Side chains at an antibody interface with IbaG

Our target is IbaG, a bacterial acid stress protein. The site is a helical patch and the loop leading into it.

Here is the target: MAMESGEIVRLIQESIPDADVRIDDLKGDGDHYAAHVLSASFRGKSRIQQHQMVYKALKGRMGDQLHALALKTDVPAEN

And here is our starting antibody Fv: VH: EVTLKESGPALVKPTQTLTLTCTFSGFSMSTDPVQVGWIRQPPGKALEWLANIDDKDEKYYNPSLKNRLTISKDTSKNQVVLTMTNMDPVDTATYYCARFDFQGTVVWGQGTMVTVSS VL: DIQMTQSPSSLSASVGDRVTITCLASEDIDGFLAWYQQKPGKAPKLLIYAADTLDSGVPSRFSGSGSGTDYTLTISSLQPEDFATYYCQQQYTEPLTFGGGTKVEIK

Modelled complex:
Amino acid sequence: MAMESGEIVRLIQESIPDADVRIDDLKGDGDHYAAHVLSASFRGKSRIQQHQMVYKALKGRMGDQLHALALKTDVPAEN
Amino acid sequence: EVTLKESGPALVKPTQTLTLTCTFSGFSMSTDPVQVGWIRQPPGKALEWLANIDDKDEKYYNPSLKNRLTISKDTSKNQVVLTMTNMDPVDTATYYCARFDFQGTVVWGQGTMVTVSS
Amino acid sequence: DIQMTQSPSSLSASVGDRVTITCLASEDIDGFLAWYQQKPGKAPKLLIYAADTLDSGVPSRFSGSGSGTDYTLTISSLQPEDFATYYCQQQYTEPLTFGGGTKVEIK
């Protein structure tokens, strides 16, 4: 089952409100996405933990589609 | 289909350095967010995590063994290499290579038995 | 480092029994826990990841639950092929530590 990119962004931002999400539909099929998520909430967290914060935001809504998400996470520069 | 296969010597003498190679297929460390690493299991004992290397070349070591372990990768050959210095008979174990994705799934190699004795 | 305490270390059960294995983390691991099955002479096989998600092809009699520091693997109706050693592993932070294992023997 496909999920719209706007819905993916919305779910991530509901769970991680300060997230800046950039998303591409890699095959144009609504099933294979690349996402780059930038958030201050990742500060002090390992890469495993950052990725899992995003996957938790999507759990239960993407189901089998989670295996088709190429995820990159980053922390914004300190002020 | 993801597969991993360990290779290296079956017998090592005390004080020698062990070098193990993991050759994998079904994923790429140049394009996929992933870790590949090593776990060992002495005969009849529990699993012990040793080291992981990720797609961005970040390296993670078991702190109880950190001065003995070096992990590296050759992305073009689909290989991850572990070296472990100053081998001792207590290091006799089956050594496994494994791929960890960031969702939490893990695929194991078949393992290779390494015996350390005179 | 996060210590994983697994209990019991061994148990005996009959075919058809409900079997429960617990894993206790020394710190909150936020559900980042895997369960493995290992038969003698074989590599471990992933059963459950993210505390409660069955890996592909794993029979539905296996289930995982828990949160925070306390996690449970349940086999609802034990089968002859289920006698093995079971391990948990936390995947929250390196070092990715394992529990000590639970050997399940069939009476």
């Amino acid at each position: 089952m496909a999920m719209e990119s706007g819905e993916i962004v919305r779910l991530i931002q509901e769970s991680i409100p300060d997230a800046d999400v950039r998303i591409d539909d890699l095959k144009g099929d609504g099933d294979h996405y690349a996402a780059h998520v930038l958030s201050a909430s990742f500060r002090g967290k390992s890469r495993i933990q950052q990725h899992q914060m995003v996957y938790k935001a999507l759990k239960g809504r993407m189901g089998d589609q989670l295996h088709a998400l190429a995820l990159k996470t980053d922390v914004p520069a300190e002020n | 289909e993801v597969t991993l296969k360990e290779s290296g010597p079956a017998l090592v003498k005390p004080t020698q350095t062990l070098t193990l190679t993991c050759t994998f297929s079904g994923f790429s460390m140049s394009t996929d967010p992933v870790q590949v690493g090593w776990i060992r299991q002495p005969p009849g004992k529990a699993l012990e995590w040793l080291a992981n290397i990720d797609d961005k070349d970040e390296k993670y070591y078991n702190p109880s063994l950190k001065n003995r372990l070096t992990i590296s990768k050759d992305t073009s050959k689909n290989q991850v290499v572990l070296t472990m210095t100053n081998m001792d008979p207590v290091d006799t174990a089956t050594y496994y290579c494994a791929r960890f994705d960031f969702q939490g799934t893990v695929v194991w190699g078949q393992g290779t038995m390494v015996t350390v004795s005179s | 480092d996060i210590q994983m305490t697994q209990s019991p270390s061994s148990l005996s059960a009959s075919v058809g029994d409900r079997v429960t294995i617990t894993c206790l983390a020394s710190e909150d691991i936020d559900g980042f826990l895997a369960w493995y099955q290992q038969k003698p002479g074989k590599a471990p096989k992933l059963l459950i990841y993210a505390a409660d998600t069955l890996d592909s092809g794993v029979p539905s009699r296996f289930s995982g639950s828990g949160s925070g520091t306390d996690y449970t693997l349940t086999i609802s109706s034990l089968q002859p092929e289920d006698f093995a050693t079971y391990y948990c592993q936390q995947q929250y932070t390196e070092p990715l530590t394992f529990g000590g294992g639970t050997k399940v023997e069939i009476k």

Every structure and binding outcome here comes from prediction, not measurement. Numbering runs sequentially along each chain. Antibody residues are labelled heavy-chain or light-chain, and all others belong to the target. Each variant is made from the running best, initially the starting Fv, and compared with it. Only improvements carry forward.

1. We begin with heavy-chain P33M and light-chain D52Y and E94W. The proline grazes R47, the aspartate forms a salt bridge with K59, and the glutamate brushes I48. Together, the edits greatly weaken predicted binding. No reliable pose emerges. Three bulkier side chains may crowd the interface, but we cannot separate their effects.

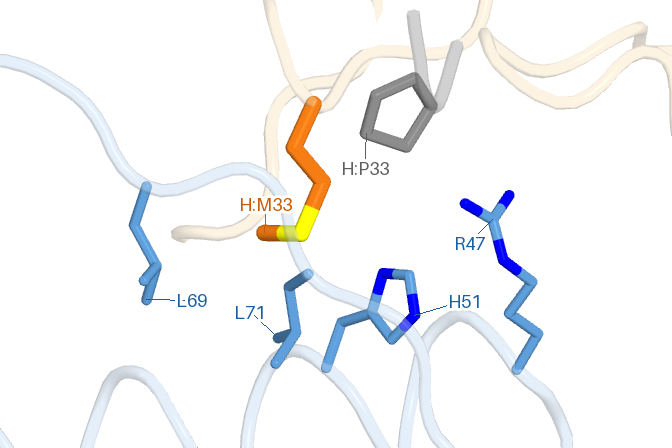
Heavy-chain P33M with target R47, H51, L69 and L71, showing the old side chain in gray, the new in orange and the target in blue. These views use one predicted model apiece and draw its polar contacts as dashes; the discussion ignores those that don't recur across predictions.

2. Now take heavy-chain F102M with light-chain Y92K and L96H. The phenylalanine rests against R47, I48 and H51, the tyrosine lies on Q49 with a backbone hydrogen bond, and the leucine grazes I48. Think of this set as a downgrade to predicted binding. Methionine keeps the same partners and histidine brushes Q49, while lysine retains only the hydrogen bond. Losing the tyrosine's packing may contribute.

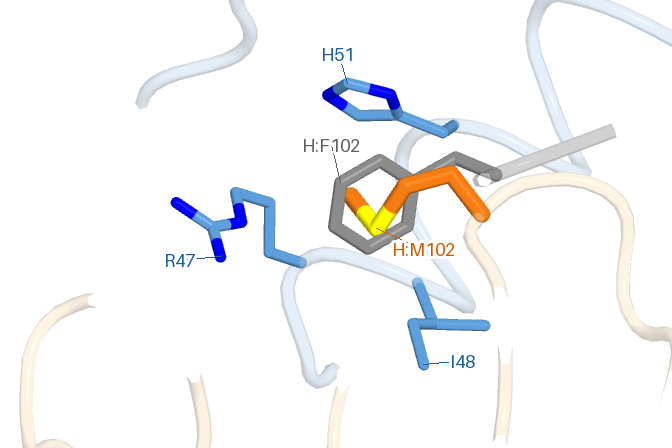
Heavy-chain F102M with target R47, I48 and H51.

3. In CDR-H2, heavy-chain D55N and K56R change two neighbours of R47: an aspartate that pairs with it and a lysine that presses against it despite their like charges. In this mutant, predicted binding is diminished. The pose is uncertain, but removing a negative charge while keeping a positive one plausibly suits the target arginine poorly.

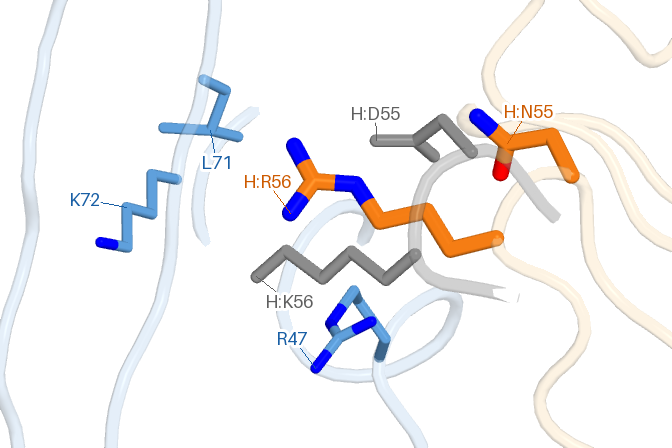
Heavy-chain D55N and K56R with target R47, L71 and K72.

4. In CDR-H1, heavy-chain P33T and Q35V replace the proline near R47 and a glutamine resting on I48. The pair leaves predicted binding about unchanged. Threonine skims R47, H51 and L71, and valine finds no steady partner. The light chain trades a backbone hydrogen bond to Q49 for one to Q52 and adds packing on target K56, so gains may offset losses.

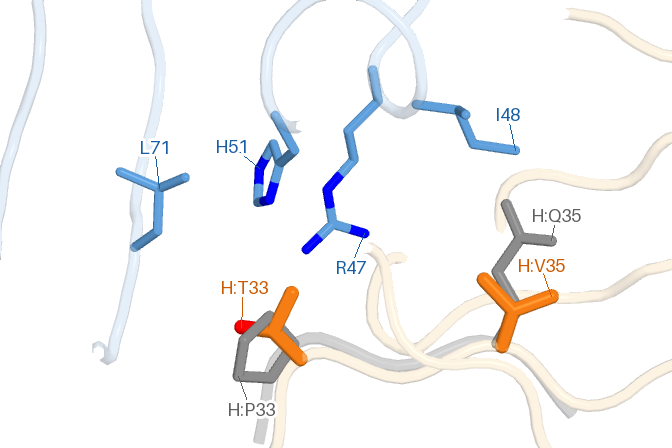
Heavy-chain P33T and Q35V with target R47, I48, H51 and L71.

5. Heavy-chain P33I and F102L change that proline and the CDR-H3 ring lying on R47, I48 and H51. Think of these as an upgrade to predicted binding, and our new running best. Isoleucine lightly touches those three residues, while leucine sits against H51 and makes a backbone hydrogen bond to Q52. Light-chain T93 and E94 gain hydrogen bonds to G44 and Q49, although heavy-chain Q103 leaves target Y55 and light-chain Y92 loses its bond to Q49. The loops may settle more comfortably, but neither edit can claim that alone.

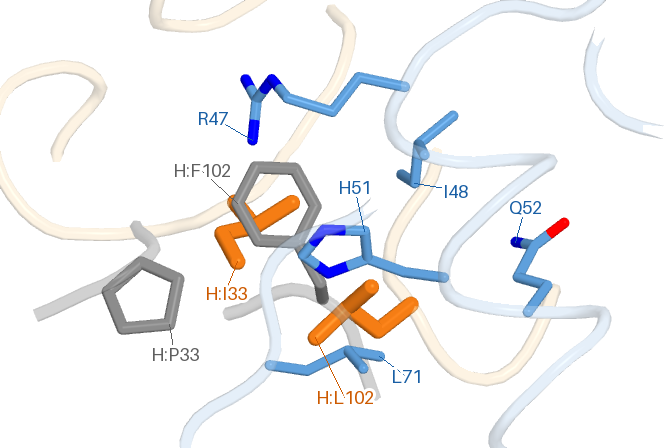
Heavy-chain P33I and F102L with target R47, I48, H51 and Q52.

6. Heavy-chain F100Y adds a hydroxyl to a CDR-H3 ring that only just reaches I48. In this mutant, predicted binding is essentially preserved. Tyrosine makes the same glancing contact, which suggests the hydroxyl has little to do.

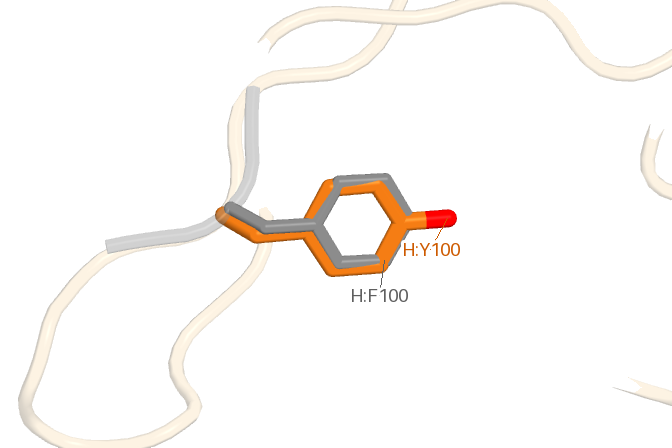
Heavy-chain F100Y, with no target residue near enough to draw.

7. Heavy-chain D101L and light-chain D30V replace two aspartates. The first makes a backbone hydrogen bond to Q52, and the second a salt bridge with target K56. These edits sharply weaken predicted binding. We get no trustworthy pose. Valine cannot pair with a charge, and leucine might reshape CDR-H3, so either could be responsible.

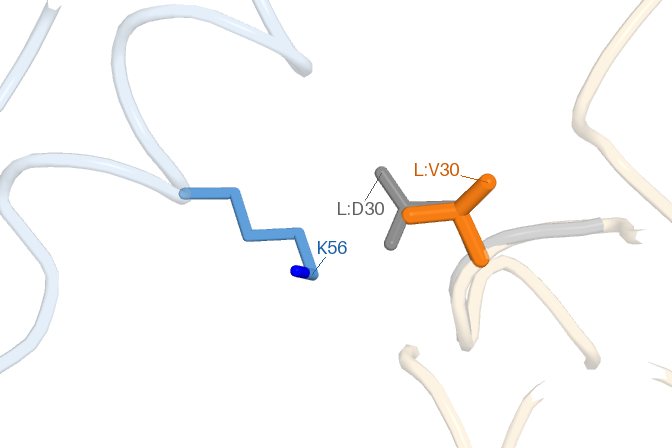
Light-chain D30V, laid onto the earlier design's pose, with target K56.

8. Heavy-chain Q35E changes the glutamine that now hydrogen-bonds to S46 and leans on I48. Think of it as a step up in predicted binding, which we carry forward. Glutamate keeps both contacts, and heavy-chain Y60 gains a hydrogen bond to the backbone of R47. With nearly the same shape, the acid probably helps by complementing this positively charged patch.

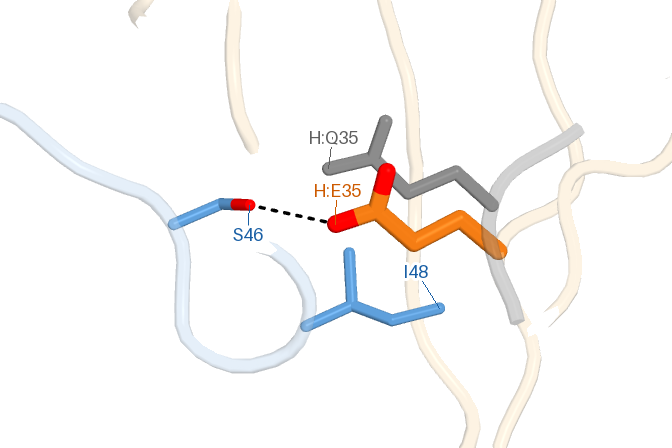
Heavy-chain Q35E with target S46 and I48.

9. Next come heavy-chain E35L and L102S. The glutamate contacts S46 and I48, while the CDR-H3 leucine lies against target H51 and Y55 and bonds to Q52. In this mutant, predicted binding is greatly diminished. The new leucine keeps I48, and serine touches target I48 and Y55. However, H51 packing disappears, along with the bonds to S46, Q52 and the R47 backbone. Both edits plausibly contribute.

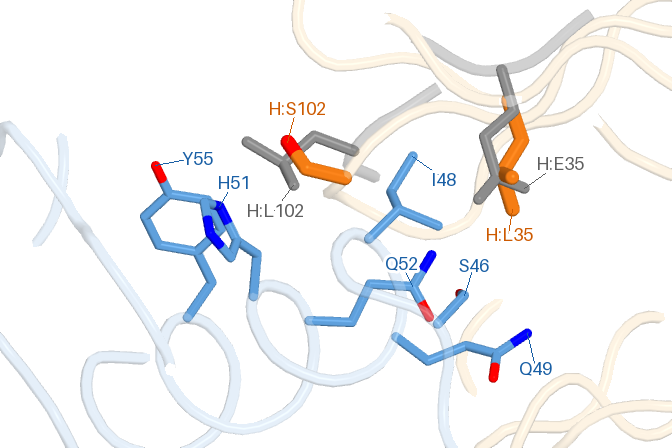
Heavy-chain E35L and L102S with target S46, I48, H51, Q52 and Y55.

10. Heavy-chain D55Y and F100Y replace an acid paired with R47 and the ring grazing I48. The combination weakens predicted binding. The first tyrosine lies against R47, the second still grazes I48, and light-chain E94 gains a hydrogen bond to S46. Since heavy-chain F100Y alone is neutral in variant 6, the likely cost is trading a salt bridge for packing.

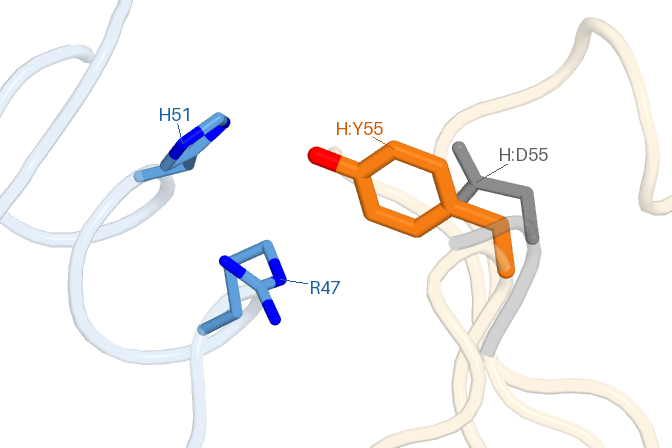
Heavy-chain D55Y with target R47 and H51.

11. Heavy-chain D54G and light-chain D30E alter acids that pair with target R47 and K56, respectively. Think of these as roughly neutral for predicted binding. Glycine makes no lasting contact, and the new glutamate keeps only a backbone hydrogen bond to target K56. Heavy-chain E58 picks up a salt bridge with R47, which may compensate.

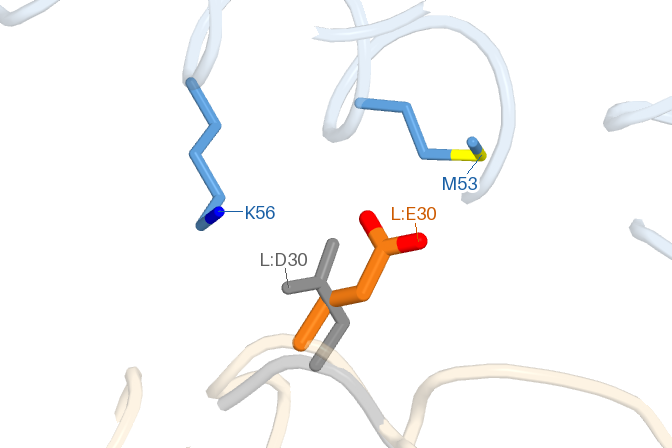
Light-chain D30E with target M53 and K56.

12. Heavy-chain D55L, K56I and Y60F all involve R47: the aspartate pairs with it, the lysine rests on it, and the tyrosine bonds to its backbone while touching S46. In this mutant, predicted binding falls steeply. The antibody adopts a different pose, with leucine on A70, isoleucine skimming A34, A70, L71 and K72, and phenylalanine against R47. Stripping out these polar groups probably removes what positions CDR-H2.

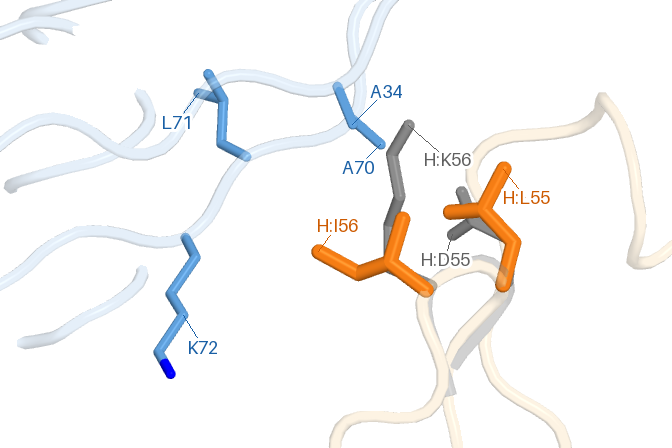
Heavy-chain D55L and K56I with target A34, A70, L71 and K72, the old binder laid onto the new pose.

13. Heavy-chain E35W and D55Q replace the glutamate at S46 and I48 and the aspartate paired with R47. Together they severely weaken predicted binding. Without a dependable pose, we can only infer that tryptophan may be too large here, while neutral glutamine cannot maintain the salt bridge.

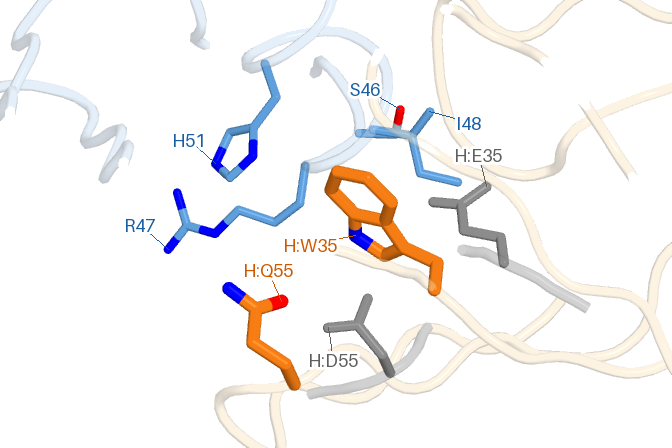
Heavy-chain E35W and D55Q with target S46, R47, I48 and H51.

14. Now consider heavy-chain K56E with light-chain T93S and E94I. The lysine rests on R47, while in CDR-L3 the threonine hydrogen-bonds to the G44 backbone and the glutamate to Q49. Think of this trio as an upgrade to predicted binding, and the new running best. The new glutamate keeps the packing on R47 and adds a salt bridge. Serine only brushes G44, K45 and Q49, but isoleucine covers S46 and bonds backbone to backbone with G44. Light-chain Q91 adds a backbone hydrogen bond to Q49. Both the charge reversal and the closer fit to the target loop could help.

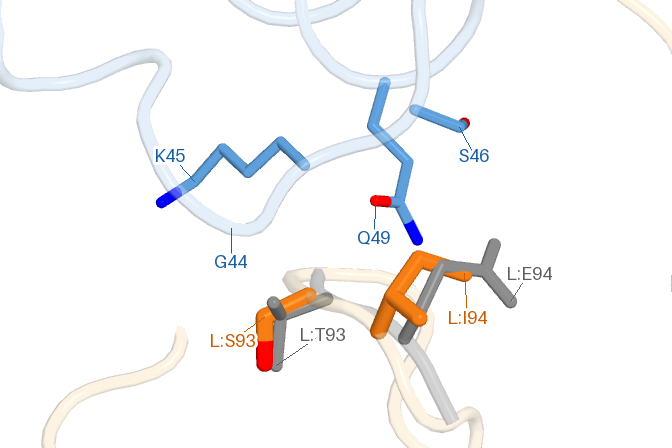
Light-chain T93S and E94I with target G44, K45, S46 and Q49.

15. Heavy-chain L102V and light-chain I94A shorten two side chains. The leucine spans target I48, H51 and Y55 and bonds to Q52, while the isoleucine engages G44 and S46. In this mutant, predicted binding is much diminished. Valine keeps only target H51 and Y55, and alanine merely grazes Q49. Heavy-chain Y60 and light-chain Q91 lose their hydrogen bonds, though light-chain D52 gains a salt bridge with K59. The longer side chains may hold the loops where those hydrogen bonds can form.

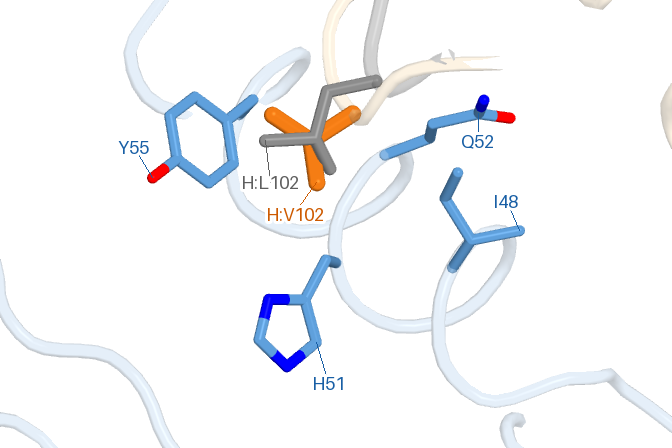
Heavy-chain L102V with target I48, H51, Q52 and Y55.

Our overall best is variant 14, with a confidently modelled interface and far better predicted binding than the start. It carries heavy-chain P33I, Q35E, K56E and F102L, plus light-chain T93S and E94I.

Here is its sequence: VH: EVTLKESGPALVKPTQTLTLTCTFSGFSMSTDIVEVGWIRQPPGKALEWLANIDDEDEKYYNPSLKNRLTISKDTSKNQVVLTMTNMDPVDTATYYCARFDLQGTVVWGQGTMVTVSS VL: DIQMTQSPSSLSASVGDRVTITCLASEDIDGFLAWYQQKPGKAPKLLIYAADTLDSGVPSRFSGSGSGTDYTLTISSLQPEDFATYYCQQQYSIPLTFGGGTKVEIK

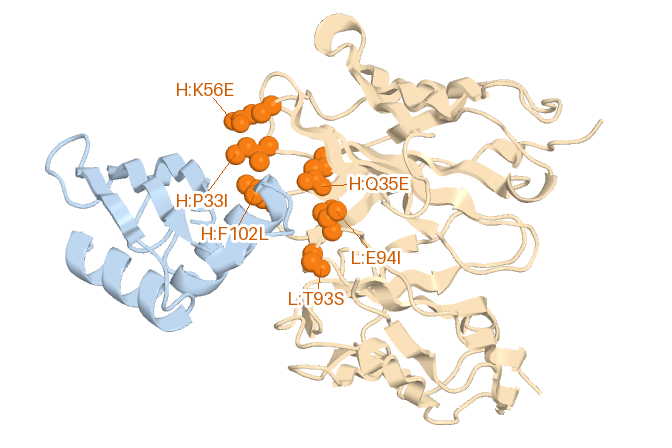
The whole final complex, with the target pale blue, the binder pale orange and side chains that differ from the start as orange spheres.

So what does IbaG want? The predictions favor acids around R47, supplied by heavy-chain D54, D55 and E56, with heavy-chain Y60 bonding to the arginine's backbone. Every variant that replaces heavy-chain D55 fares worse, whereas losing heavy-chain D54 appears tolerable when another acid steps in. They also favor heavy-chain E35 at S46 and I48, and an acid at light-chain position 30 facing target K56.

Around those charges, the models favor hydrophobic side chains of fitting size: heavy-chain L102 and light-chain F32 on the helix, and light-chain Y92 and I94 on the loop, supported by backbone hydrogen bonds to G44, Q49 and Q52. Although most of the evidence comes from combined edits, the predictions argue against shortening that leucine and isoleucine, making CDR-H2 greasy, or putting a large hydrophobic residue at heavy-chain position 35.